Researcher: The target is a gamma-glutamylcyclotransferase AIG2-like domain-containing protein from Deinococcus, and the binder is a nanobody.

Target sequence: MMDLPAYVFVYGTLKPGYRNYPVALKAGPHDVVGRATLKGFTMFGLSPEFYPGITEGDGVIEGVVLKYHDMDTALPILDELEELHLDPPGYRRDVLTVHLEDGSLLDCIVYIYIRQSRLQQAGIYSIPTGVWQED

Starting nanobody: QVQLQESGGGLVQPGGSLRLSCAASGSVFNIILMGWYRQDPGKGRELVALILRSGGIIYAGSVKGRFTISRDNAKNTVYLEMSSLKPEDTAVYYCNALGLSDEGEFEDFWGQGTQVTVSS

Co-folded model of the target and the binder:
Amino acid sequence: MMDLPAYVFVYGTLKPGYRNYPVALKAGPHDVVGRATLKGFTMFGLSPEFYPGITEGDGVIEGVVLKYHDMDTALPILDELEELHLDPPGYRRDVLTVHLEDGSLLDCIVYIYIRQSRLQQAGIYSIPTGVWQED
Amino acid sequence: QVQLQESGGGLVQPGGSLRLSCAASGSVFNIILMGWYRQDPGKGRELVALILRSGGIIYAGSVKGRFTISRDNAKNTVYLEMSSLKPEDTAVYYCNALGLSDEGEFEDFWGQGTQVTVSS
């Protein structure tokens, strides 16, 4: 577990100030590093769930990087929240390079939507900006 | 909604043991983790132990090796077996459950708390 990065790129409801940020706090203490972008992905939303997913594509995703102080403790909680252990799983965990605002690159844990059965149902809408907003 | 009922707190001498129980009732099918936090007066709640729906178990470093969390799914109940208790384990212990709604909203549920006092 100590070989994984301490950084998580969040792009949806877990972003600071968003409705499920208290859950990111339940995964443990962390620093908010700042805004970042992930290239090569496309964002969509799910209704009536009202949260986003991303899959490989031609877009750019905007999110925030969190640095967990104890990733060994945080990771199992984050995995549980992202339904990695369900059949079918909701998201997969990957390590991907994101671009920070200062131009630097950072390897982060990213959760990629994979529940194919849900994607074949109604209520999937495109978010071409790659920016999840809760207004 | 989920309601949590703790039991098993009390006064115990250093080196003693206690068993806490927390029974969940209500909409229990969407609970994704349950466990225990504790609180000293004037401080925030500190993680003690969690058991995840997947079966994963997390302990705070200060209790590892002395406390054991377990779950009885038939009764929707979690247990905390506390052994080798120390005065610094004195706190109010709160049962916690985190639920996930069909609308993707996470919600914390908390018990009323049970006092554990370790004193001679």
């Amino acid at each position: 577990m100590m070989d994984l990065p301490a950084y998580v790129f969040v792009y949806g409801t877990l972003k600071p100030g968003y409705r499920n940020y208290p859950v990111a706090l339940k995964a443990g203490p962390h620093d908010v590093v700042g805004r970042a972008t992930l290239k090569g992905f496309t964002m969509f939303g799910l209704s009536p769930e009202f949260y986003p997913g991303i899959t490989e594509g031609d877009g750019v995703i905007e999110g925030v990087v969190l640095k967990y102080h104890d990733m060994d403790t945080a990771l199992p909680i984050l995995d549980e929240l992202e339904e990695l252990h369900l059949d079918p799983p909701g998201y997969r965990r990957d390590v991907l390079t994101v671009h920070l605002e200062d131009g630097s690159l950072l390897d982060c844990i990213v959760y990629i939507y994979i529940r194919q059965s849900r994607l074949q149902q109604a209520g999937i809408y495109s978010i071409p900006t790659g920016v999840w907003q809760e207004d | 909604q989920v309601q949590l009922q703790e039991s098993g707190g009390g006064l115990v001498q250093p080196g003693g043991s206690l068993r806490l129980s927390c029974a969940a009732s209500g909409s229990v099918f969407n609970i994704i983790l349950m466990g225990w936090y504790r609180q000293d007066p004037g401080k925030g709640r500190e993680l003690v132990a969690l058991i995840l729906r997947s079966g994963g178990i997390i302990y705070a470093g200060s209790v590892k090796g002395r406390f054991t969390i377990s779950r009885d799914n038939a009764k929707n109940t979690v247990y905390l077996e506390m052994s080798s208790l120390k005065p610094e384990d004195t706190a109010v212990y709160y049962c916690n459950a985190l639920g996930l709604s069909d609308e993707g909203e996470f919600e914390d549920f908390w018990g009323q708390g049970t006092q554990v006092t370790v004193s001679s």

Numbering each chain sequentially, without an antibody scheme, where is the site?

Modeller: It is mostly helical, with target Pro22, Val23 and Lys26 on one stretch and Thr73, Pro76, Ile77, Glu80 and Leu81 on another. Target loops add Arg19, Asn20 and His85. All structures and outcomes here are computed, so experiments might show something different.

Researcher: What does changing the nanobody's Leu98 to Phe do?

Modeller: Leu98, in CDR3, only grazes target Lys26 and Leu81. The change is predicted to improve binding greatly, and this mutant becomes the baseline. Phe98 rests against target Pro22, Val23 and Lys26, and binder Leu33 gains contact with target Ile77. The ring probably fills this largely nonpolar patch well enough to outweigh lost backbone hydrogen bonds to target Asn20.

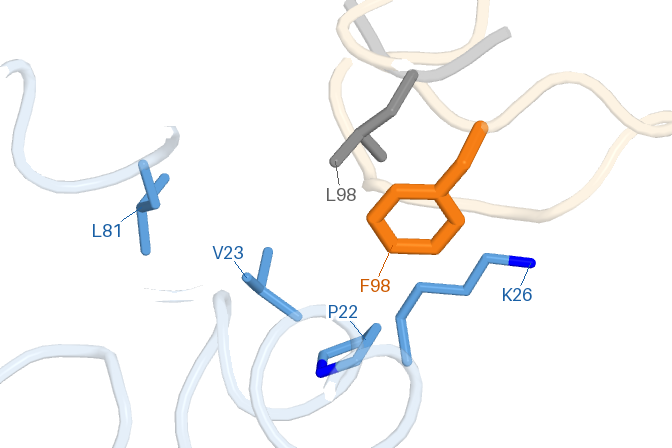
Leu98 to Phe, with the old side chain gray, the new one orange, and target Pro22, Val23, Lys26 and Leu81 blue. Throughout, dashed lines are the polar contacts of just the one model drawn; the discussion ignores those that don't recur across predictions.

Researcher: And Leu33 to Lys, in CDR1?

Modeller: Leu33 lies against target Lys26 and Ile77. Computed binding goes down sharply, and no reliable bound arrangement emerges. A positive charge is probably unwelcome between a lysine and a hydrophobic side chain.

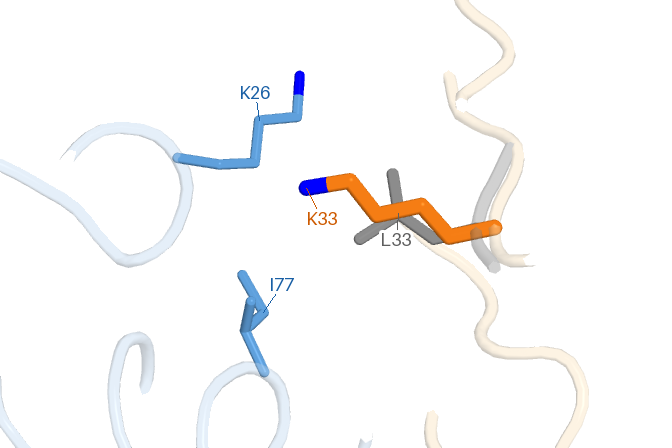
Leu33 to Lys, overlaid on the baseline pose, with target Lys26 and Ile77.

Researcher: What about its neighbour, Ile32 to Asn?

Modeller: In the baseline, Ile32 contacts target Glu80. The mutant comes out far behind in the prediction. The nanobody shifts, bringing Asn32 against target Pro22, while binder Ile58 loses target Pro76 and binder Phe106 loses target Leu81. A hydrophobic residue here may help seat the binder.

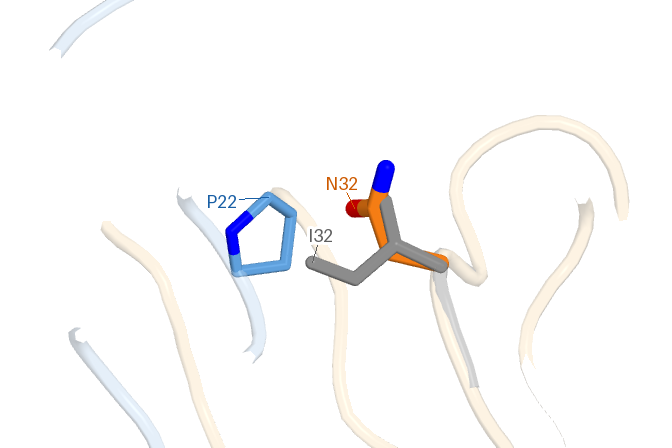
Ile32 to Asn near target Pro22, with the old binder overlaid on the new pose.

Researcher: How does Ser54 to Pro fare?

Modeller: This CDR2 serine hydrogen-bonds to target Glu80 through backbone and side chain, and touches target His85. Predicted affinity is much lower. Pro54 only brushes Glu80, and packing is lost elsewhere on target Pro76, Ile77 and Leu81. Proline has neither a backbone NH nor a hydroxyl to offer the carboxylate, which likely explains the drop.

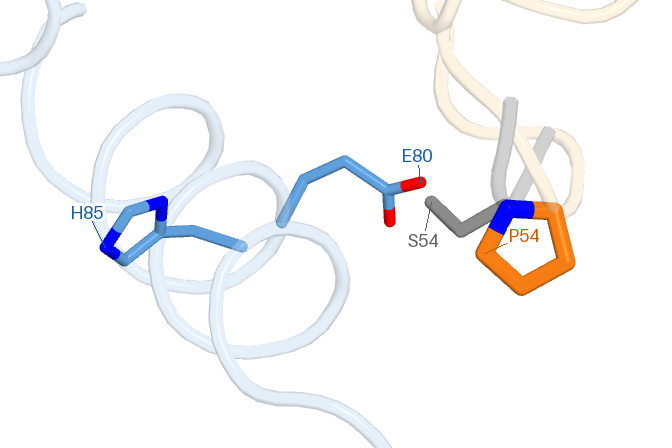
Ser54 to Pro beside target Glu80 and His85.

Researcher: And Leu52 to Tyr, in the same loop?

Modeller: Leu52 sits against target Pro76 and Glu80. The change is predicted to impair binding severely. The mutant cannot be placed with confidence, so its contacts are unknown, but tyrosine may be too bulky this close to the helix.

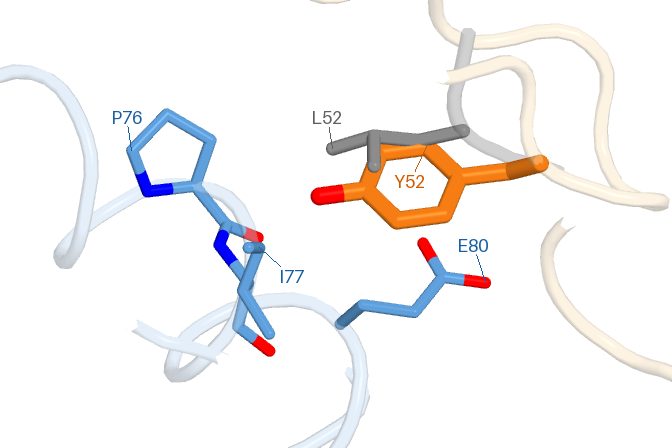
Leu52 to Tyr with target Pro76, Ile77 and Glu80.

Researcher: What happens with Ser54 to Arg and Phe106 to Leu together?

Modeller: Ser54 engages target Glu80 and His85, while Phe106, in CDR3, touches target Asn20, Val23 and Leu81. Computed binding goes down. Arg54 keeps the backbone bond to Glu80 and adds a salt bridge and a hydrogen bond to target Glu83. Leu106 reaches only target Asn20 and Pro22. Losing the hydroxyl, the ring or both may cost more than the new contacts bring.

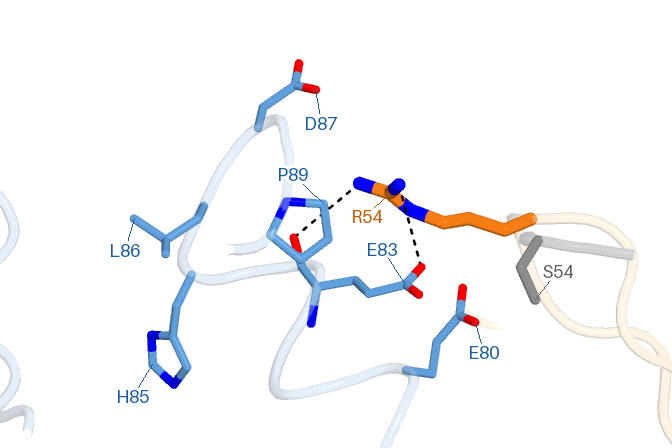
Ser54 to Arg with target Glu80, Glu83 and His85 among the residues drawn.

Researcher: What about Phe98 to Ile?

Modeller: Phe98 covers target Pro22, Val23 and Lys26. Predicted affinity is far lower. Ile98 retains only Lys26 and the binder moves, regaining backbone bonds to target Asn20 but losing Leu33's packing and the hydrogen bond from framework Tyr37 to Lys26. A branched aliphatic side chain apparently cannot replace the ring's broad face.

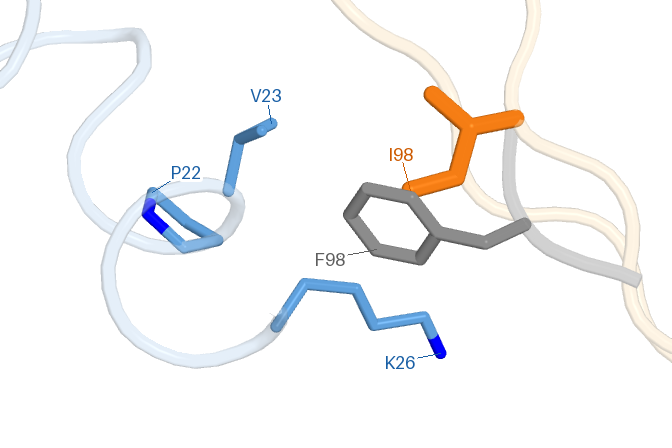
Phe98 to Ile beside target Pro22, Val23 and Lys26.

Researcher: And Phe106 to Trp?

Modeller: Phe106 meets target Asn20, Val23 and Leu81. This mutant comes out ahead in the prediction and becomes the baseline. Trp106 gives up Leu81 but lies against target Asn20, Pro22 and Val23, and hydrogen-bonds to Asn20. An indole offers both a wide surface and an NH donor, which probably suits this partly polar edge.

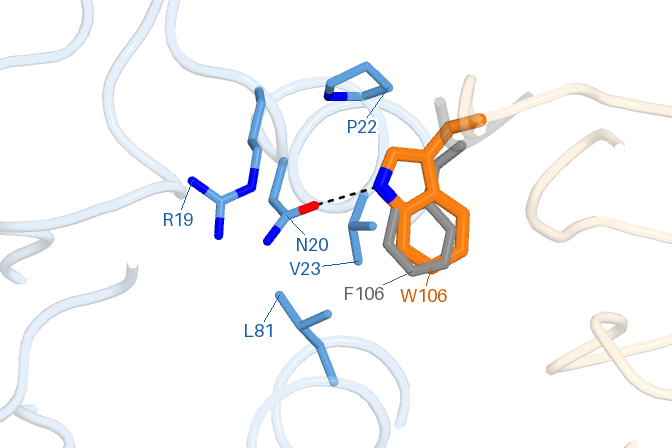
Phe106 to Trp with target Arg19, Asn20, Pro22, Val23 and Leu81.

Researcher: What does Gly56 to Lys do?

Modeller: Gly56, in CDR2, has no lasting contact with the target. Predicted affinity is essentially unchanged, so the baseline keeps glycine. Lys56 reaches target Pro76, but a flexible chain at the rim probably adds little.

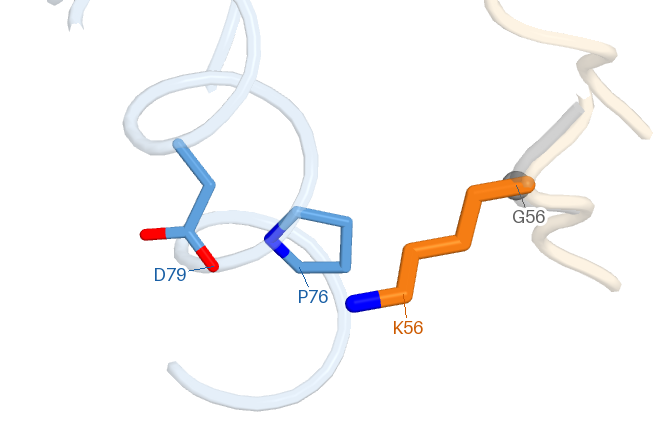
Gly56 to Lys near target Pro76 and Asp79.

Researcher: And Phe98 to Arg?

Modeller: In this baseline, Phe98 rests on target Val23 and Lys26. Computed binding goes down steeply, leaving no dependable pose. Arginine would put a positive charge on a nonpolar patch beside Lys26, a likely mismatch.

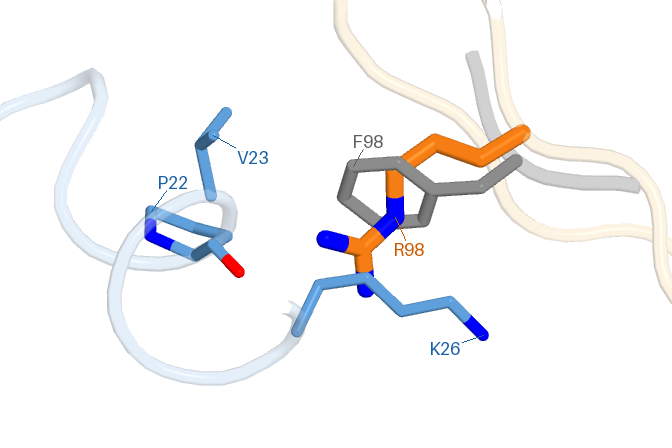
Phe98 to Arg, overlaid on the baseline pose, with target Pro22, Val23 and Lys26.

Researcher: How does Ile32 to Asn fare with Trp106 in place?

Modeller: Ile32 still touches target Glu80. The change is predicted to impair binding here too. Asn32 hardly reaches Glu80, again suggesting that a small polar residue supplies too little packing.

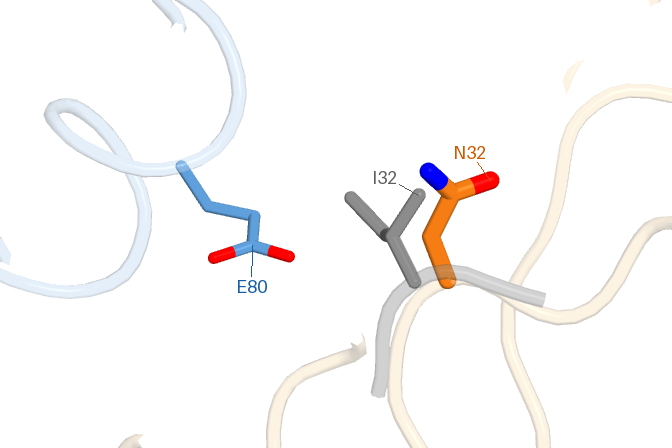
Ile32 to Asn beside target Glu80.

Researcher: What about Phe29 to His with Ile32 to Phe?

Modeller: Both are in CDR1, where Phe29 makes no consistent target contact and Ile32 meets target Glu80. Predicted affinity is higher, and both changes enter the baseline. Phe32 spans target Val23, Glu80 and Leu81, while His29 stays off the interface. A ring bridging the two helical stretches is a plausible explanation, though neither change is tested alone.

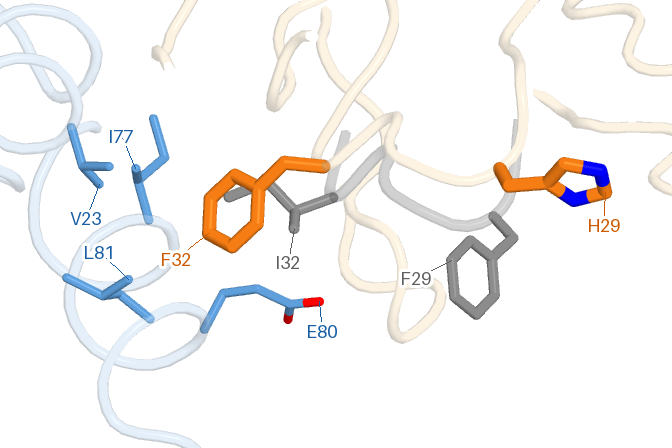
Ile32 to Phe and Phe29 to His, with target Val23, Ile77, Glu80 and Leu81.

Researcher: And Phe98 to Ala?

Modeller: Phe98 lies across target Pro22, Val23 and Lys26. The mutant comes out well behind in the prediction, a large loss. Ala98 merely skims Lys26. Binder Tyr37 and Trp106 gain packing against that lysine, but Trp106 loses its bond to target Asn20, and binder Phe32 and Leu33 lose some packing. The ring seems to support its neighbours' contacts too.

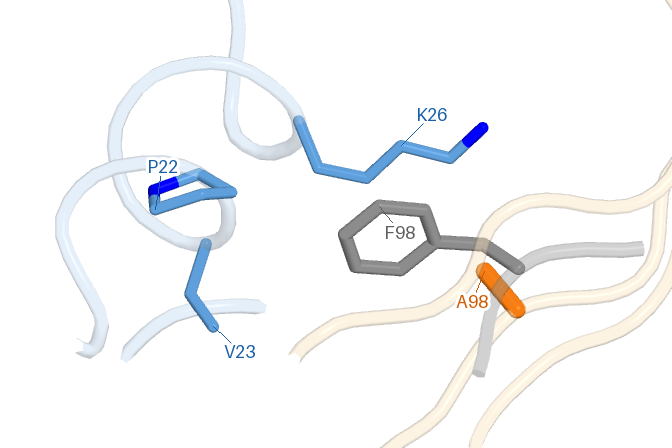
Phe98 to Ala with target Pro22, Val23 and Lys26.

Researcher: What does Leu33 to Phe do?

Modeller: Leu33 touches target Lys26 and Ile77. Computed binding goes down. Phe33 keeps both and adds target Glu80, while binder Ile58 loses target Thr73. The contacts do not clearly explain the result, though the ring may crowd this spot.

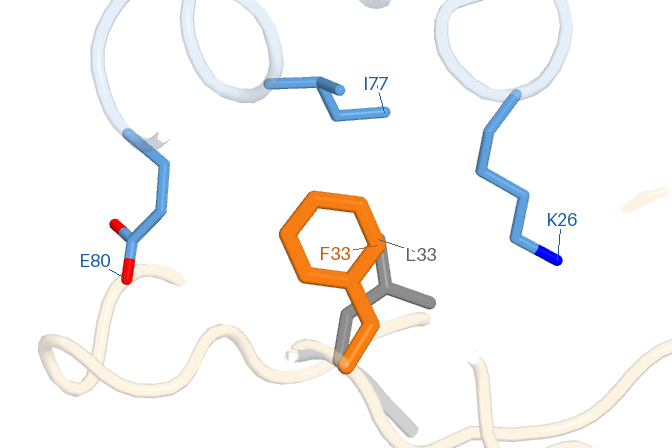
Leu33 to Phe beside target Lys26, Ile77 and Glu80.

Researcher: And Phe98 to Leu with Asp108 to Phe?

Modeller: Phe98 covers target Pro22, Val23 and Lys26, and Asp108, also in CDR3, forms a salt bridge with that lysine. The pair is predicted to impair binding greatly. Leu98 keeps Val23 and Lys26, and Phe108 touches Pro22 and Lys26, but the salt bridge is gone. Leucine already trails phenylalanine at position 98, so the cost of losing Asp108 is uncertain.

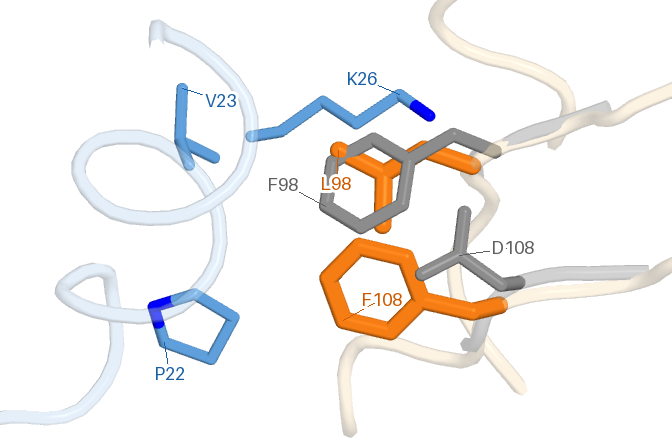
Phe98 to Leu and Asp108 to Phe, with target Pro22, Val23 and Lys26.

Researcher: Which design is best overall?

Modeller: The one carrying Phe29 to His, Ile32 to Phe, Leu98 to Phe and Phe106 to Trp. Its predicted affinity is far higher than the starting nanobody's, and its interface is modelled with confidence.

Final sequence: QVQLQESGGGLVQPGGSLRLSCAASGSVHNIFLMGWYRQDPGKGRELVALILRSGGIIYAGSVKGRFTISRDNAKNTVYLEMSSLKPEDTAVYYCNAFGLSDEGEWEDFWGQGTQVTVSS

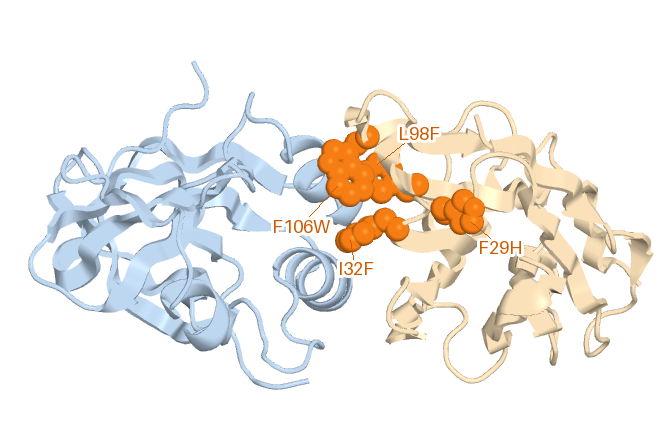
The final complex, with the target pale blue, the binder pale orange and side chains that differ from the start as orange spheres.

Researcher: So what does this target want from a binder?

Modeller: The predictions favor aromatic rings around target Val23. The clearest case is binder Phe98, which beats aliphatic and charged alternatives. Trp106 adds a hydrogen bond to target Asn20, and position 32 prefers a hydrophobic side chain, probably phenylalanine. At binder positions 33 and 52, leucine is favored over the larger rings tried.

Polar contacts centre on two target charges. Glu80 takes hydrogen bonds from binder Ser54 and the backbone of Arg53, while Lys26 pairs with binder Tyr37, Asn96 and Asp108, whose individual contributions are untested. The predictions argue against positive charge at binder positions 33 and 98, proline at 54, asparagine at 32, and giving up the ring at 98.